# Editing a minibinder against a Prevotella Fur family regulator

Our target is a Fur family transcriptional regulator from Prevotella. The site we are looking at combines an exposed strand, a partly hydrophobic helix and the loop between them.

Here is the target: MMQNDVMTVAKGVLTSYLERNGCRKTPERYAILEAAYGMGSYFTLESLSDKLAESHFNVSRATLYNTMRLFIELRLIIRHRFQTGTRYEACLATSSHCHQVCTVCGSISDIDIPEMVNVMRGVKLKRFRGEQYTLYVYGVCSSCAYRIRKAQAARNQ

And here is our starting minibinder: GRRDQFRELTEEVVKVVRKKFKSNDFDDDGDNNVVRVAVYLYGDDDDDDDPVQLVQVEVDLNA

Structure prediction before any mutation:
């Protein structure tokens, strides 16, 4: 079962944007949004495309890419650049820009570092206006760290 | 300059990450806590919407 409250909010954000900008409310945009929020995990563009095809929505690669681009701008989707590859998350993470990633198992979690907002406001780049940043901390999660220590202790006997 | 701006950004990121993890109870390993930190910027600087990597640095959380 999809998270209906989260989905309703996400659709509202998309609709509000489209109306403010005089854009059409095309069924493909909402289908992609629903599919993304129904993934329940981190996903790739390929897996999202496969899920859409299962629902009989055949969306061109260009449409999918451009729609995801819009959703990232609207903070309805977070794009993660992991060492294991690019992954997407459907989340209303309007205030969450920071993630930690386990380099062993690939688990990902949000962390809150509110000071980063002020750090990034000091960055002055041409053509940087109102865009989002993402911070990643790559390390070893407690689960994997425990297994590694256990394996090291066994080797040292 | 631009080189100076990125160096200053990296230094600020290191400071913030150390403060965050030293001030939390998150210390499940204890030993050599070196993490890699990357900061990406999303925007209209890229035609393909690929984020721009502004920072990549290793941070010793015990330093």
């Amino acid at each position: 079962m999809m998270q209906n409250d989260v989905m309703t909010v996400a659709k509202g954000v998309l609709t509000s944007y489209l109306e403010r900008n005089g854009c059409r409310k095309t069924p493909e945009r909402y289908a992609i949004l629903e599919a993304a929020y129904g993934m329940g995990s981190y996903f790739t563009l390929e897996s999202l495309s496969d899920k859409l095809a299962e629902s009989h929505f055949n969306v061109s690669r260009a449409t999918l890419y451009n729609t995801m681009r819009l959703f990232i701008e609207l903070r309805l989707i977070i794009r993660h650049r992991f060492q294991t590859g690019t992954r997407y998350e459907a989340c209303l993470a309007t205030s969450s820009h920071c993630h930690q990633v386990c380099t062993v198992c690939g688990s990902i979690s949000d962390i809150d570092i509110p000071e980063m907002v002020n750090v990034m406001r000091g960055v002055k780049l041409k053509r940087f206006r109102g865009e989002q940043y993402t911070l990643y901390v790559y390390g070893v999660c407690s689960s994997c760290a425990y297994r590694i220590r256990k394996a090291q202790a066994a080797r040292n006997q | 300059g631009r080189r100076d701006q990125f160096r200053e950004l990296t230094e600020e990121v290191v400071k913030v990450v150390r403060k965050k993890f030293k001030s939390n109870d998150f210390d499940d390993d204890g030993d050599n806590n070196v993490v890699r930190v990357a900061v990406y910027l999303y925007g209209d600087d890229d035609d393909d919407d690929d984020p721009v990597q502004l920072v990549q640095v290793e941070v010793d959380l015990n330093a």

Everything I say about structures and binding comes from computation, with no experiment behind it.

The binder's first strand pairs with the target's Gln132 to Tyr138, while its first helix lies across Met116, Val119, Val123 and Leu125. Edits are always in the binder, and residues numbered above 63 are always the target's. Each round starts from, and is compared with, the best design so far.

## Round 1: E11K, D45N, P51D

Glu11 has no steady partner, Asp45 grazes Arg127, and Pro51 rests on Arg81. Replacing them leaves predicted binding about the same, so we keep the starting design. Lys11 and Asn45 hold no lasting contact and Asp51 only brushes Arg79, suggesting that these positions contribute little here.

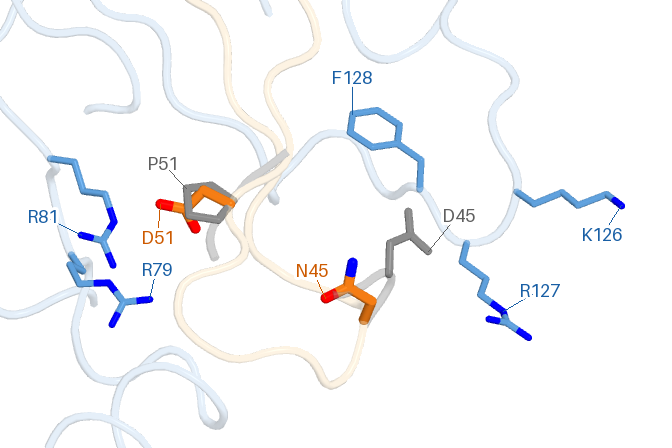
P51D and D45N near target Arg79, Arg81 and Arg127, with old side chains gray, new ones orange and target residues blue. The close-ups each come from a single predicted structure, whose polar contacts are dashed; the description keeps to bonds found in a majority of the models.

## Round 2: F21W, G30E, V37F, D48F

Phe21 lies against Ile111 and Val137, and Val37 against Leu135. Gly30 is free, and Asp48 skims Tyr65. These edits are predicted to diminish binding. Trp21 loses its partners, Phe37 moves to Val137, Glu30 finds nothing, and Phe48 grazes Arg79 and Arg81. The larger rings may fit this hydrophobic patch poorly.

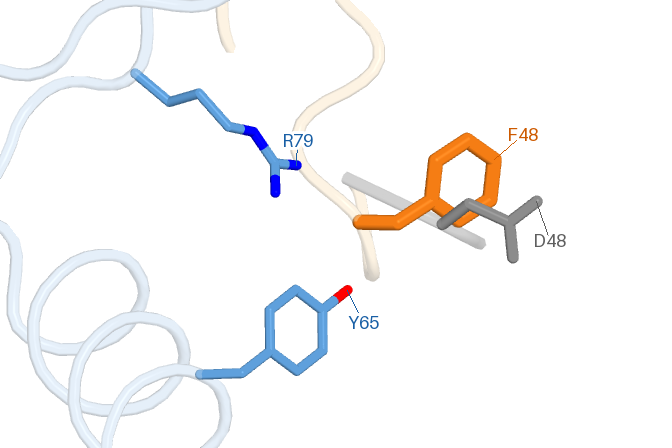
D48F beside target Tyr65 and Arg79.

## Round 3: Q5V, D31N, V37L, L41S

Gln5 brushes the loop around Val123, Asp31 forms a salt bridge with Arg149, Val37 meets Leu135, and Leu41 meets Phe128. Predicted binding hardly moves, and we keep none of the edits. Val5 reaches Leu125, Leu37 shifts to Val137, and Ser41 still touches Phe128. Neutral Asn31 gives up the salt bridge, so gains and losses may cancel.

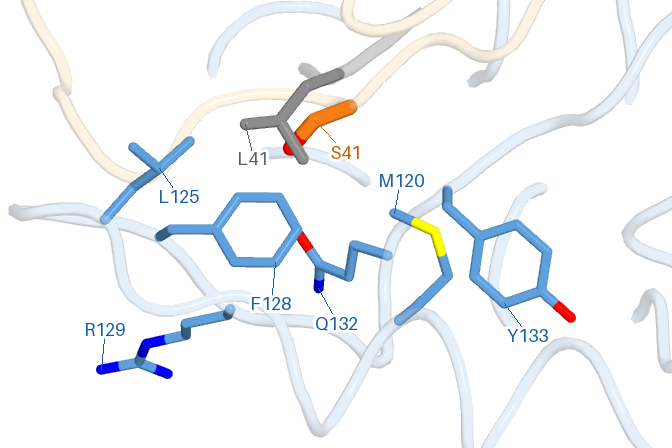
L41S among target Met120, Leu125, Phe128 and Tyr133.

## Round 4: A38I, D44K, P51D

Ala38 makes only a backbone hydrogen bond to Tyr136, Asp44 leans on Arg127, and Pro51 on Arg81. This set is predicted to boost binding, and all three edits carry forward.

Ile38 keeps the backbone bond and adds packing against Gln83 and Tyr138. Asp51 forms a salt bridge with Arg81, while Lys44 skims Phe128 and Arg129. Isoleucine suits a strand and covers more surface than alanine, which plausibly helps. P51D brought no gain with its round 1 companions.

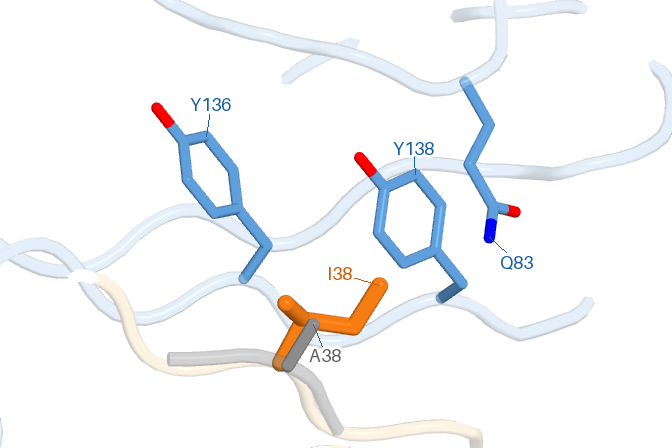
A38I with target Gln83, Tyr136 and Tyr138.

## Round 5: Q5E, E11K, L41I, D45N

Gln5 grazes Val123 and Lys124, Leu41 sits on Phe128 and Gly130, and Glu11 and Asp45 have no steady partners. Together the edits are predicted to boost binding, giving us a new best design so far.

Glu5 lies against Leu125 and Lys126, and both it and the binder's Arg2 now hydrogen-bond to the Lys126 backbone. Ile41 reaches Met120. Lys11 stays free, and Asn45 only brushes the loop. Those last two edits appeared in the uneventful round 1, so a fastened helix tip and new hydrophobic packing are the likelier explanations.

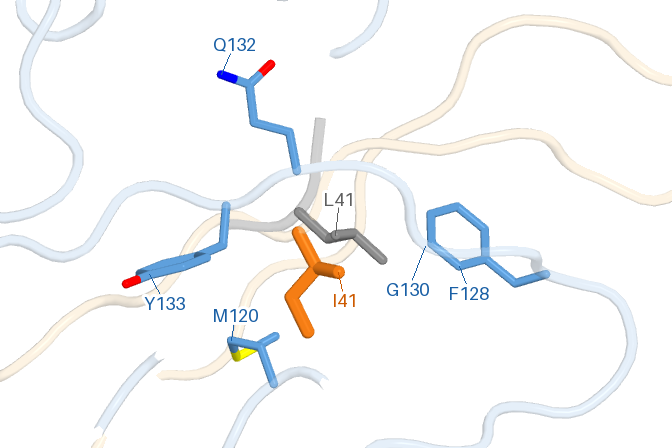
L41I near target Met120, Phe128 and Gly130, with the old binder laid onto the new pose.

## Round 6: E5L, Y40F, N45S

Glu5 holds Leu125 and Lys126, Tyr40 contacts Arg75 and Tyr136, and Asn45 skims Arg127 and Phe128. The changes are predicted to diminish binding. Leu5 keeps only Leu125, Phe40 loses Arg75, and Ser45 behaves much as before. Arg2 lets go too, so losing both hydrogen bonds to Lys126 may be the cost.

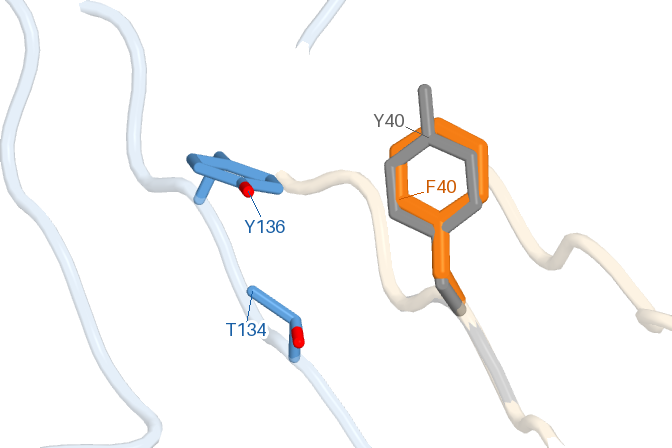
Y40F beside target Thr134 and Tyr136, with the old binder overlaid on the new pose.

## Round 7: E5A, V16L, F26H, R36G

Glu5 grips Lys126, and Val16 touches Ile113, Glu115 and Met116. Phe26 nestles against Gln100 and Gly139 to Cys141, while Arg36 lies along Tyr138. These edits are predicted to diminish binding sharply. Leu16 adds Val119, but Ala5 barely reaches the loop, His26 detaches, and Gly36 keeps only its backbone bond. Several supports vanish at once, probably outweighing the added contact.

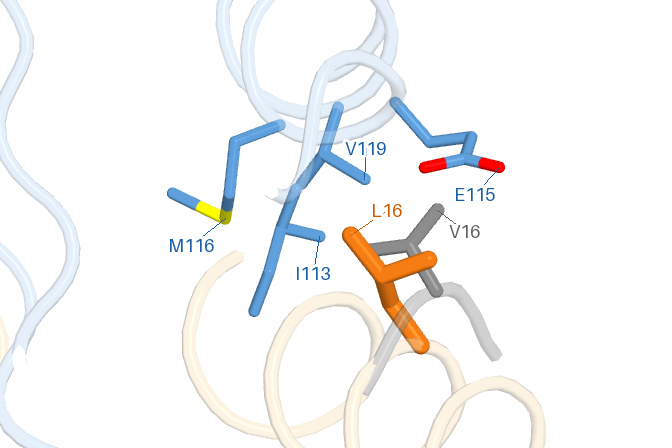
V16L with target Ile113, Glu115, Met116 and Val119.

## Round 8: R2K, D28A, K44E, D51E

Arg2 holds Leu125 and Lys126, and Asp28 brushes Ala145 and Arg149. Lys44 pairs with the Arg129 backbone and touches Glu131, while Asp51 now rests on Phe128. The result is predicted to diminish binding. Glu51 gains a salt bridge with Arg81, but Lys2 and Ala28 have no partners and Glu44 merely grazes Arg127. Lysine keeps arginine's charge, so charge alone seems insufficient at position 2.

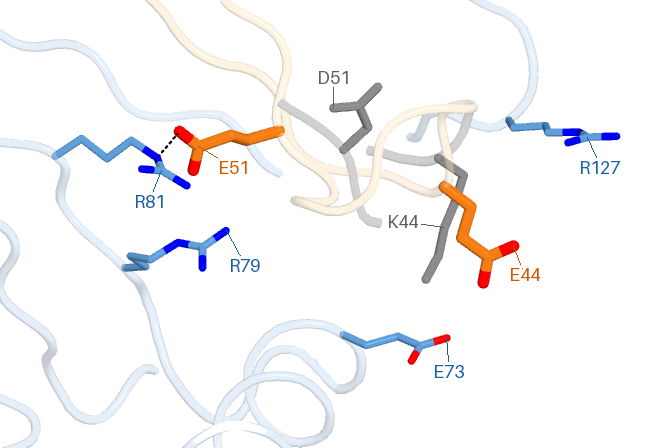
K44E and D51E with target Arg79, Arg81 and Arg127, the old binder superimposed on the new pose.

## Round 9: R2N, D46E, Q53E

Arg2 bonds to Lys126, Asp46 makes a salt bridge with Arg127, and Gln53 rests on Phe128. Here the edits are predicted to diminish binding. Asn2 preserves the hydrogen bond and Glu53 the packing, while Glu46 trades its salt bridge for a backbone bond. Glu5 also loses its hydrogen bond. With gains elsewhere along the strand, the contacts offer no clear explanation.

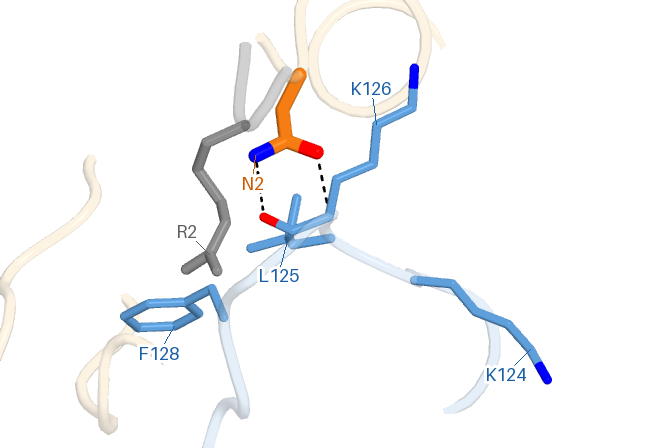
R2N near target Lys124, Leu125 and Lys126.

## Round 10: F21L, V37A, N45V

Phe21 covers Gln100, Ile111 and Val137, Val37 spans Leu135 and Val137, and Asn45 skims the loop. The trio is predicted to diminish binding by a wide margin. Val45 picks up Phe128, but Leu21 disengages and Ala37 loses Leu135. Shrinking two side chains that share Val137 probably leaves that patch underfilled.

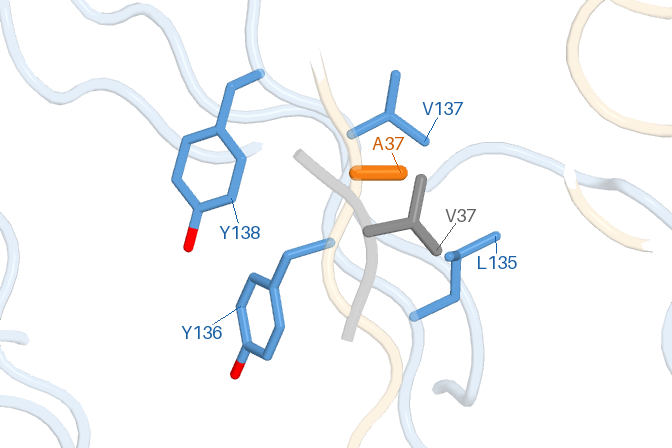
V37A against target Leu135 and Val137.

## Round 11: D29Q, I41E, K44R

Asp29 forms a salt bridge with Arg149, Ile41 touches Met120, and Lys44 pairs with Arg129. These substitutions are predicted to diminish binding. The pose shifts: Gln29 meets Ser142 and hydrogen-bonds to Arg149, Glu41 lands on Leu125, and Arg44 barely reaches the loop. Placing a charge among hydrophobic residues may be part of the trouble.

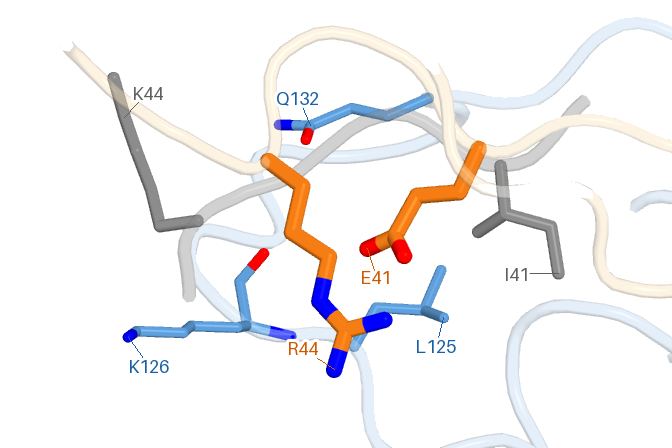
I41E and K44R near target Leu125, Lys126 and Gln132, with the old binder laid onto the new pose.

## Round 12: E5M, F21L, R36W, Y42V

Glu5 bonds to Lys126, Phe21 covers the Val137 patch, Arg36 lines Tyr138, and Tyr42 stretches across Gln132, Tyr133 and Thr134. The combination is predicted to diminish binding. Met5 packs without the hydrogen bond, Leu21 only brushes Val137, and Trp36 and Val42 keep just their backbone bonds. Strand pairing apparently needs side-chain support.

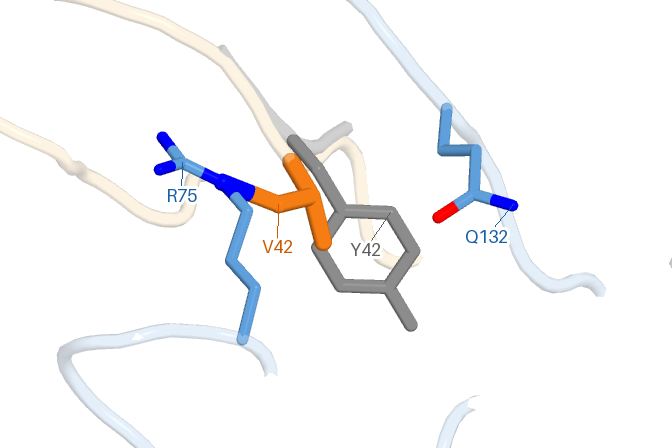
Y42V with target Arg75 and Gln132.

## Round 13: E5L, V35T, R36V, I41E

Glu5 holds Lys126, Val35 meets Val137, Arg36 pairs with Tyr138, and Ile41 meets Met120. Changing them is predicted to diminish binding. Leu5 retains only Leu125, and the strand slips: Thr35 takes over Tyr138, Val36 barely makes contact, and Glu41 pairs with Gln132. Polar replacements for two hydrophobic side chains may unsettle the original alignment.

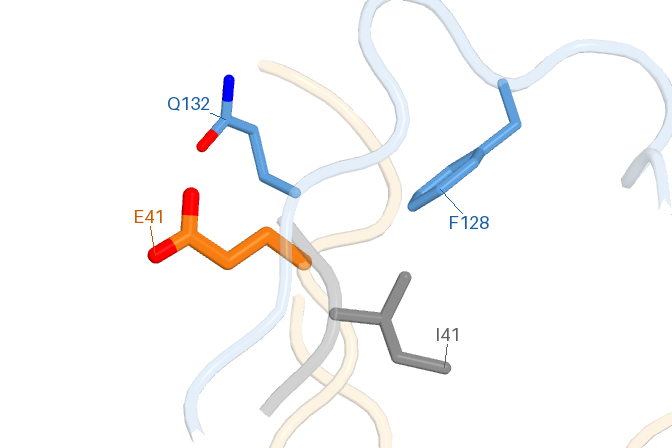
I41E near target Phe128 and Gln132, with the old binder overlaid on the new pose.

## Round 14: F6L, K20Y, I41Q, G43D

Phe6 rests on Leu125, Lys20 bonds to the Asp112 backbone, Ile41 touches Met120, and Gly43 skims Phe128 to Glu131. This group is predicted to diminish binding. In a shifted pose, Tyr20 lies on Ile111 and Ile113 without the hydrogen bond, Leu6 and Gln41 make only glancing contacts, and Asp43 has none. Thinner packing around Leu125 and Met120 is a plausible cause.

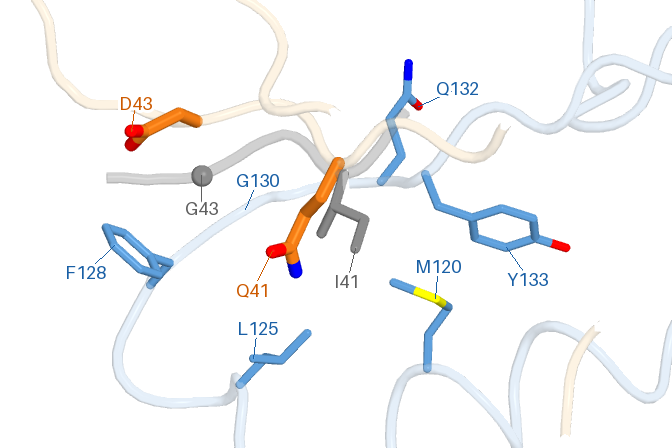
I41Q and G43D among target Met120, Phe128 and Gly130, the old binder superimposed on the new pose.

## Round 15: R2I, L9I, G43M, V52F

Arg2 bonds to Lys126, Leu9 sits on Val123, and Gly43 and Val52 both graze Phe128. The edits are predicted to diminish binding. Ile9 keeps Val123, Met43 spreads over Leu125 and Phe128 to Gly130, and Phe52 reaches Glu131. Yet the pose moves, and both Ile2 and Glu5 lack bonds to Lys126. The extra bulk may displace the binder.

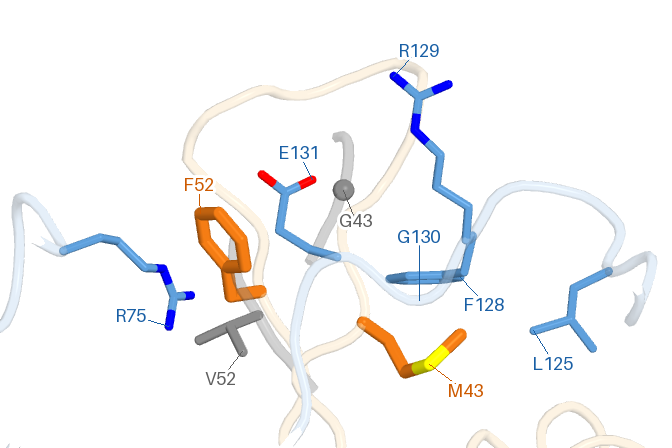
G43M and V52F near target Leu125, Phe128 and Glu131, with the old binder laid onto the new pose.

## Round 16: K19R, V35P, I38T, Y42I

Lys19 forms a salt bridge with Glu115, Val35 meets Val137, Ile38 lies on Tyr138, and Tyr42 covers Gln132 to Thr134. These edits are predicted to diminish binding greatly. Arg19 loses the bridge and Thr38 the packing, while Ile42 trades Tyr133 and Thr134 for the target's Val9 and Leu92. Pro35 still touches Val137, but proline lacks a backbone NH and may disturb the strand.

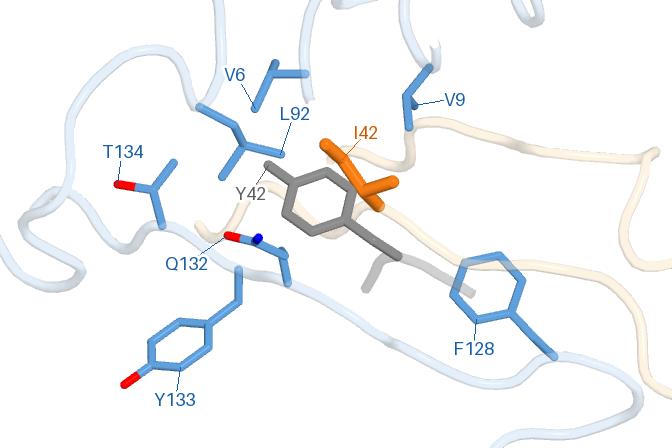
Y42I with the target's Val9, Leu92, Gln132 and Tyr133.

## What this target wants

The best design overall comes from round 5. It carries Q5E, E11K, A38I, L41I, D44K, D45N and P51D, has a confidently modelled interface, and is predicted to bind better than the start.

Its sequence is: GRRDEFRELTKEVVKVVRKKFKSNDFDDDGDNNVVRVIVYIYGKNDDDDDDVQLVQVEVDLNA

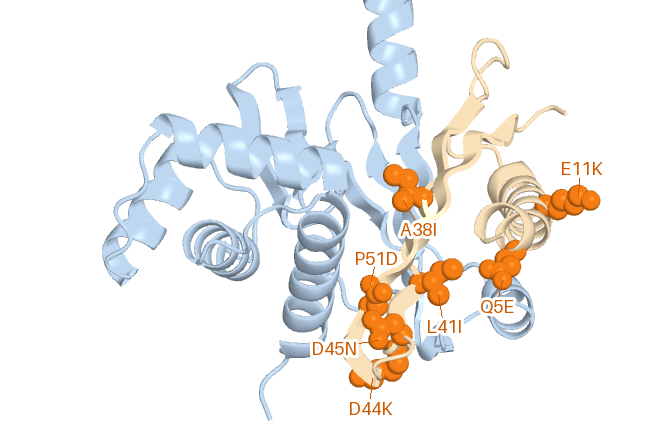
The final complex, with the target pale blue, the binder pale orange and side chains that differ from the start as orange spheres.

Every round bundles edits, so lessons about single positions remain inferences. The predictions favor a binder strand paired with the target's Glu131 to Tyr138 and backed by hydrophobic side chains: valines at 35, 37 and 39, and isoleucines at 38 and 41, reaching Tyr138 and Met120. Tyrosines at 40 and 42 add broad packing, as do phenylalanines at 21 and 26 around Gln100.

Along the binder's helix, they favor hydrophobic residues at 6, 9, 13 and 16, with Arg2 and Glu5 hydrogen-bonding to the Lys126 backbone. Complementary charges line the edges, where the binder's Lys19, Asp29 and Asp46 meet Glu115, Arg149 and Arg127.

They argue against resizing Phe21, putting a charge at 41, adding bulk at 43, or introducing glycine or proline at 36 or 35. Watch the helix tip especially: nearly every design that loses its hydrogen bonds to Lys126 does so alongside weaker predicted binding, even when the edits lie far away.